Q: The target is probable prefoldin subunit 1 from Schizosaccharomyces: MQNLASQIQEKAVDSQQQLRTIMVQIAAKERALKISELAKKELEDVGEDKAVYTSLGKMFMKSDLASVRTHLDAEMASLREDIEALQKKQTYHETTASNAEQHLQKIKESIS

The starting binder is a nanobody: EVQLVESGGGLVQAGGSLRLSCVASGITDSDDILAWYRQPPGNERDWVATIFGDYAEYADSVKGRFTVSRDNAKNTLYLQMNSLEPEDTATYYCWDFDRNIWGQGTLVTVSS

How does it sit?

A: The predictions give it no reliable placement. All structures and outcomes here are computed, and none are measured. Residues are numbered sequentially along each chain, not by an antibody scheme.

Q: The first trial edits the binder with E57K/F97P, in CDR2 and CDR3, where neither residue has a known partner. Is it predicted to improve on the running best?

A: No, it is a step backward, and still has no settled position. Proline restricts the backbone and lysine reverses a charge, but no contacts tie the loss to either.

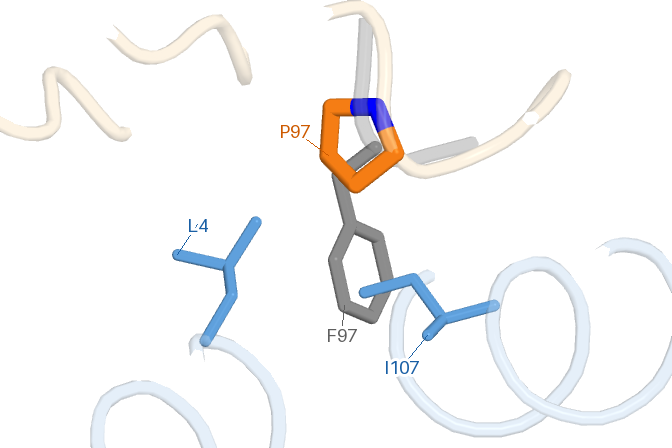
F97P near target L4 and I107, with the old binder laid onto the new pose; old side chains are gray, new ones orange and target residues blue. Throughout, dashed lines are the polar contacts of just the one model drawn; the text goes by what most predictions agree on, which may be fewer bonds.

Q: Y55D/A59Y changes two CDR2 residues without established contacts. Has predicted binding improved?

A: No, it is on a par. Removing one aromatic ring and adding another leaves the placement uncertain, so the start remains the running best.

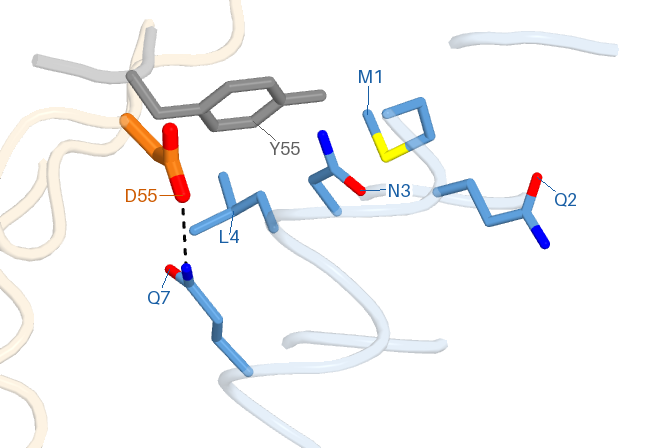
Y55D with target M1, Q2, N3, L4 and Q7.

Q: D98K/N100F alters two polar CDR3 residues, also without known partners. True or false: its predicted binding matches the running best?

A: False, it is worse. The loop gains positive charge and a ring, but there is no dependable interface to explain the decline.

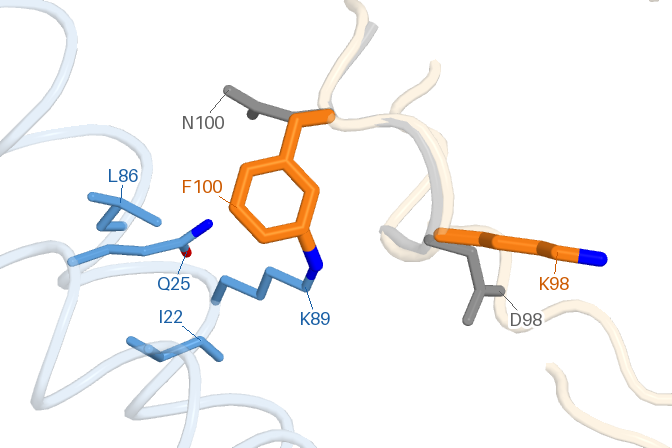
D98K/N100F near target I22, Q25, L86 and K89, with the old binder laid onto the new pose.

Q: Is A35E/Y55R, at unplaced positions in CDR1 and CDR2, a predicted improvement?

A: No, it is a setback. Two uncharged side chains become charged, and the binding site stays unresolved.

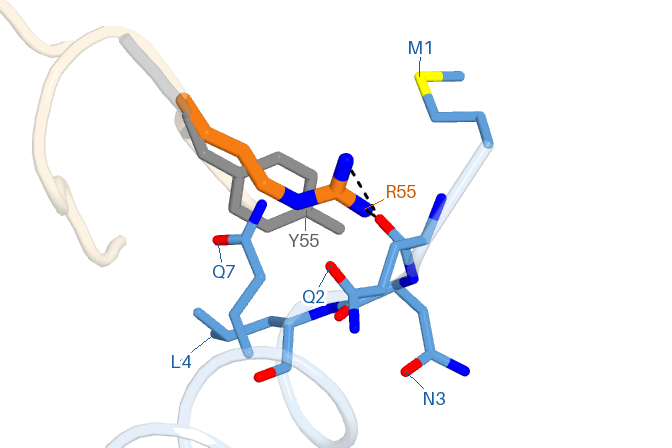
Y55R near target M1 through L4 and Q7, with the old binder laid onto the new pose.

Q: T50A/F97I shrinks one side chain in CDR2 and another in CDR3, neither with defined contacts. Does modelled binding improve?

A: No, it declines. Isoleucine keeps position 97 hydrophobic while alanine removes a hydroxyl at 50, and the uncertain structure cannot separate their effects.

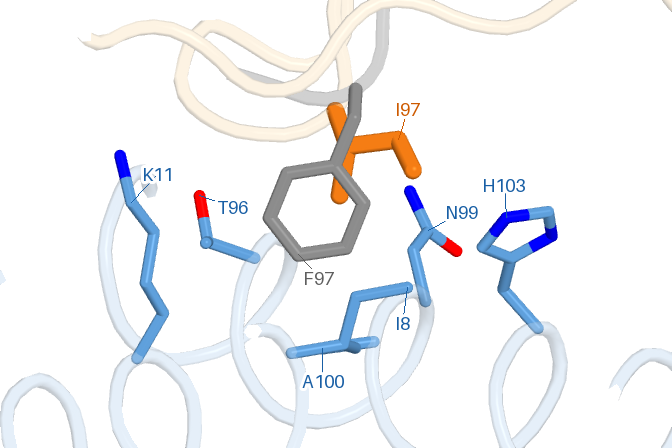
F97I with target I8, K11, T96, N99, A100 and H103.

Q: T50Q/D98W enlarges two residues whose partners are unknown. Is it true that predicted binding stays about equal?

A: False, it is weaker. The extra bulk produces no convincing fit, and the cause is unclear.

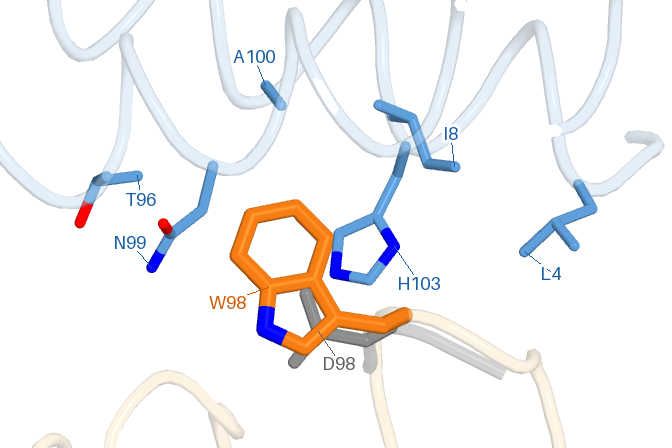
D98W near target L4, I8, T96, N99, A100 and H103, with the old binder laid onto the new pose.

Q: Is I33Q/T50H, again at CDR1 and CDR2 positions lacking known contacts, expected to beat the running best?

A: No, it falls behind. It gives up a hydrophobic side chain and adds a ring, with no trustworthy placement to show which matters.

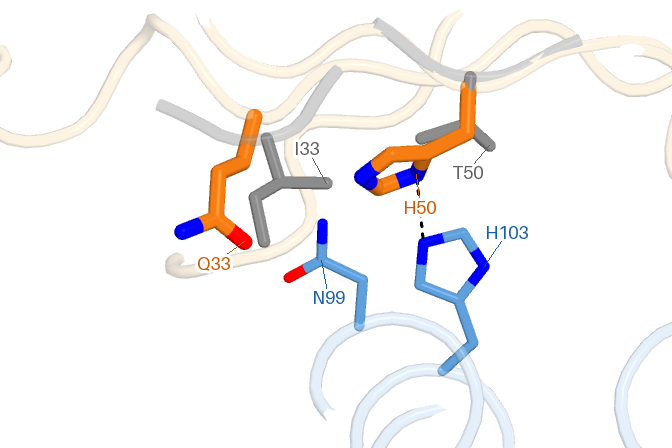
I33Q/T50H near target N99 and H103, with the old binder laid onto the new pose.

Q: T50V/Y58S changes two CDR2 residues with no assigned partners. Is predicted binding stronger?

A: No, it drops, and the placement remains doubtful. Valine keeps threonine's shape without its hydroxyl. Every T50 replacement so far has lost ground, suggesting threonine matters, though each came with a second edit.

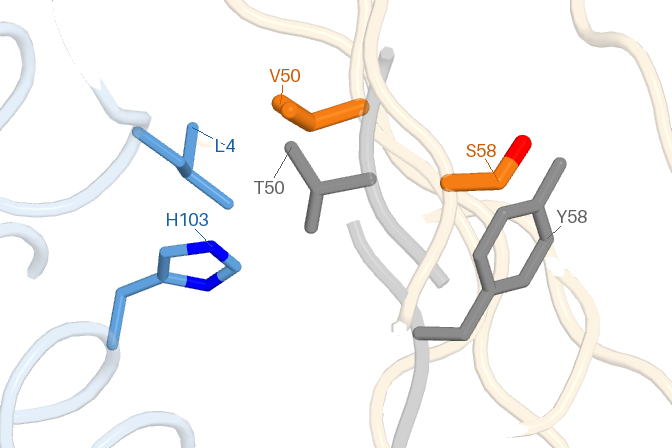
T50V/Y58S with target L4 and H103.

Q: D98Q/N100D moves a negative charge along CDR3, between residues without known contacts. True or false: predicted binding is about unchanged?

A: False, it is better, and this becomes the running best. The binder now has a definite position, with its Q98 against target Y92 and its D100 against target T95 and N99. These polar side chains plausibly suit that polar stretch of helix, though neither edit can take sole credit.

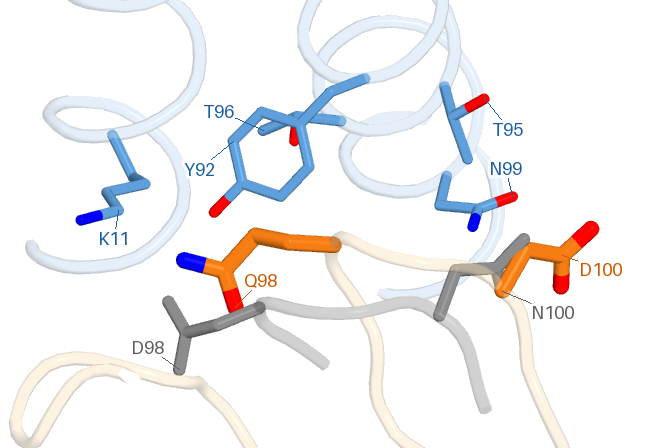
D98Q/N100D with target K11, Y92, T95, T96 and N99.

Q: Next is R99F/D100L in CDR3. Binder R99 grazes target Y92 and T95, while D100 rests on target T95 and N99. Is this a predicted improvement?

A: No, it is a step backward, and the placement becomes unreliable. Two hydrophobic side chains may be a poor match for the hydroxyl and amide groups here.

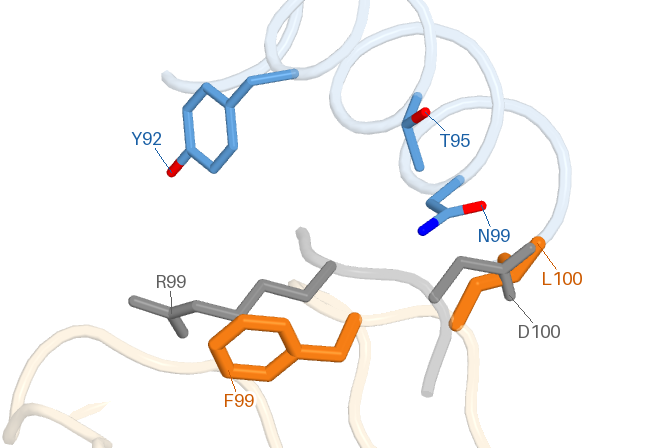
R99F/D100L with target Y92, T95 and N99.

Q: In Y55D/F97K, binder Y55 starts out against target Q2, N3, L4 and Q7. Binder F97 touches target I8, N99, A100 and H103, with a backbone hydrogen bond to N99. Has modelled binding improved?

A: No, it falls sharply, and no clear interface survives. Charges probably replace useful packing at both sites. Y55D appeared earlier without a net loss, but that design had no established interface to lose.

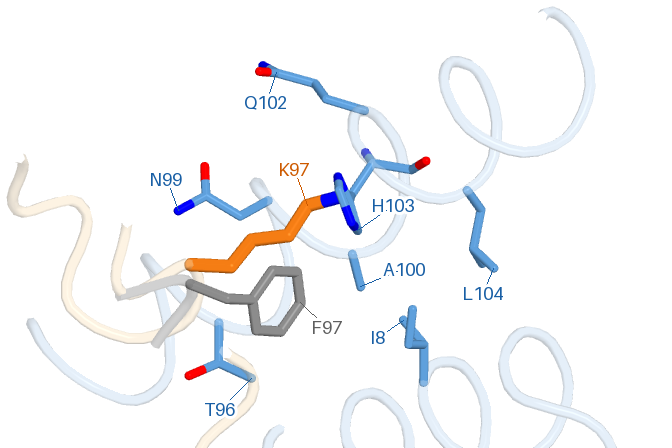
F97K near target I8, T96, N99, A100 and H103, with the variant laid onto the earlier design's pose.

Q: F52E/A59Y changes CDR2, where F52 lies against target Q7 and A59 just reaches target S110. Is predicted binding about equal, true or false?

A: False, it is worse, with no secure placement. Glutamate may cover Q7 less well than a ring does, although the larger residue at 59 could also contribute.

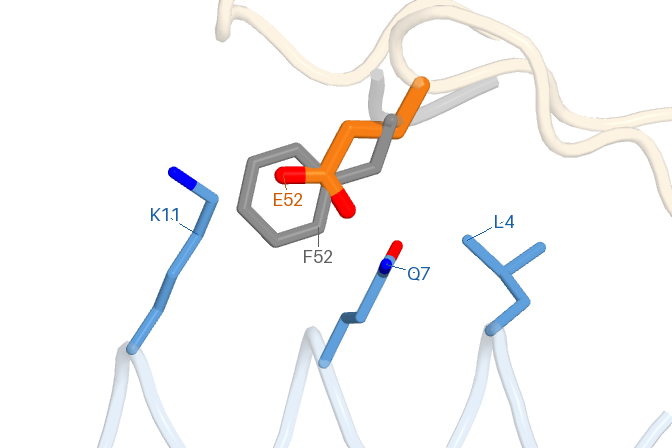
F52E with target L4, Q7 and K11.

Q: What about D32E/F52Y? D32 in CDR1 has no consistent target contact, and F52 rests on target Q7. Is it a predicted improvement?

A: Yes, and both edits carry forward. Y52 keeps the Q7 contact, E32 still has no steady partner, and framework W47 gains contact with target K106. The binder may settle a little differently, but the edited residues' contacts do not explain the gain.

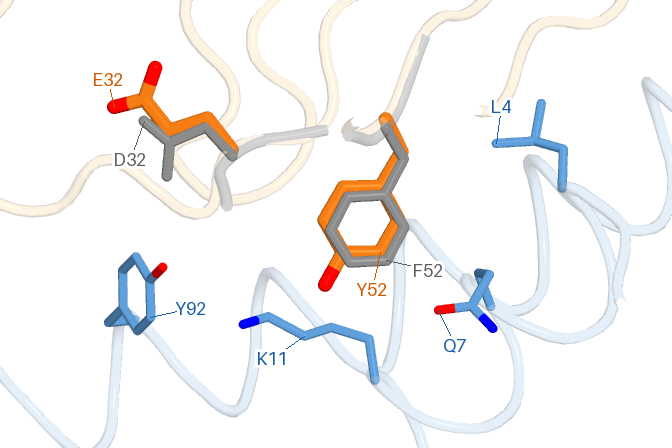
D32E/F52Y with target L4, Q7, K11 and Y92.

Q: A56V/E57R is in CDR2, where A56 brushes target L4 and E57 lies against target L4 and I111. Does expected binding improve?

A: No, it declines steeply, and the binder loses its defined position. Added bulk or reversed charge may disturb the fit. Lysine at 57 also appeared in a losing pair, but neither trial isolates the charge.

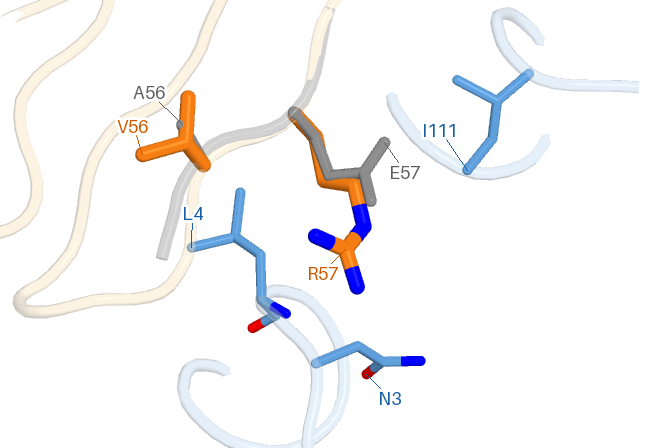
A56V/E57R near target N3, L4 and I111, with the variant laid onto the earlier design's pose.

Q: For Y52L/R99Y, binder Y52 currently touches target Q7 and binder R99 touches target Y92. True or false: predicted binding is about equal?

A: True, so the running best stays. L52 and Y99 keep those contacts, and binder L52, I33 and Q98 all gain contact with target K11. Additional contacts need not mean stronger predicted binding. Position 52 seems to accept hydrophobic bulk without a ring, and the tolerated ring at 99 makes D100L the likelier cause of that earlier loss.

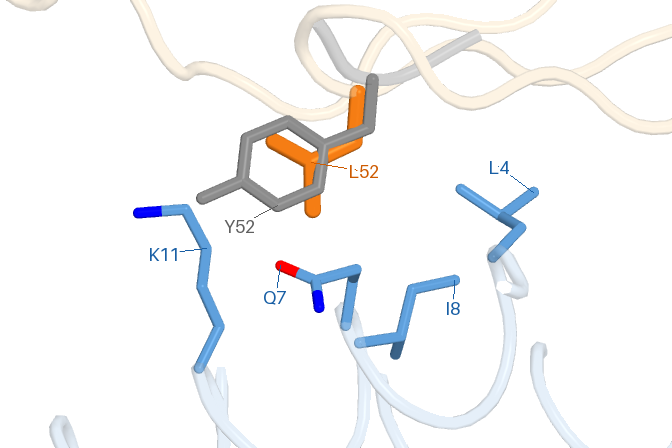
Y52L with target L4, Q7, I8 and K11.

Q: With Y58Q/F97L, Y58 in CDR2 starts out skimming target I111. F97 in CDR3 meets target I8, T96, N99 and A100, and its backbone hydrogen-bonds to N99. Is this predicted to be an improvement?

A: Yes, a large one, and both edits are kept. Q58 still only skims I111. L97 retains the backbone bond and sits against target N99, A100 and H103. Binder I33 gains contact with target K11, and D100 gains a hydrogen bond to target N99. Meanwhile binder Q98 loses its hydrogen bond to target Y92, and binder R99 loses its packing there.

Leucine may let the loop seat better against the helix. Isoleucine appeared in a losing pair, so shape could matter as well as hydrophobicity, but Q58 may share the credit.

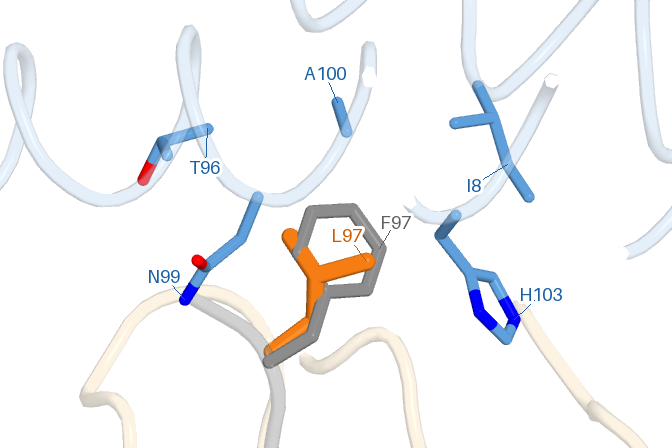
F97L with target I8, T96, N99, A100 and H103.

Q: Which design is best overall?

A: That last one, predicted to bind far better than the start, with a confidently modelled interface. It carries D32E/F52Y/Y58Q/F97L/D98Q/N100D: EVQLVESGGGLVQAGGSLRLSCVASGITDSDEILAWYRQPPGNERDWVATIYGDYAEQADSVKGRFTVSRDNAKNTLYLQMNSLEPEDTATYYCWDLQRDIWGQGTLVTVSS

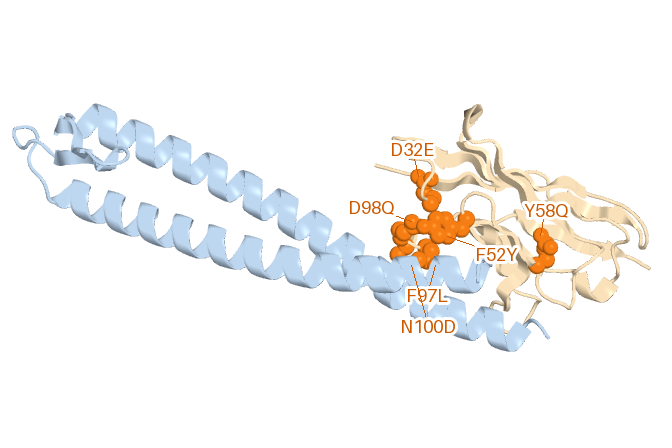
The final complex, with the target pale blue, the binder pale orange and side chains that differ from the start as orange spheres.

Q: What does this target want from a binder?

A: The predictions favor covering its N-terminal and C-terminal helices together. On the N-terminal side, acidic binder D31 forms a salt bridge with target K11, and hydrophobic I33 meets target I8 and K11. Aromatic Y55 covers the target's opening residues, tyrosine or leucine at 52 covers Q7, and E57 bridges target L4 and I111.

On the C-terminal side, target H103 is central. It hydrogen-bonds with the hydroxyl-bearing binder residues Y37 and T50, and packs against W47, W95 and L97. Framework W47 extends over target K106, I107, S110 and I111, while D60 hydrogen-bonds with target S110 and S112. In CDR3, the models favor leucine at 97, followed by polar Q98 against target Y92 and T96, and D100 bonded to target N99.

Since all edits came in pairs, the cautions are tentative. The predictions argue against replacing T50, putting charge at 52, 55 or 97, making 57 positive, or making 100 hydrophobic.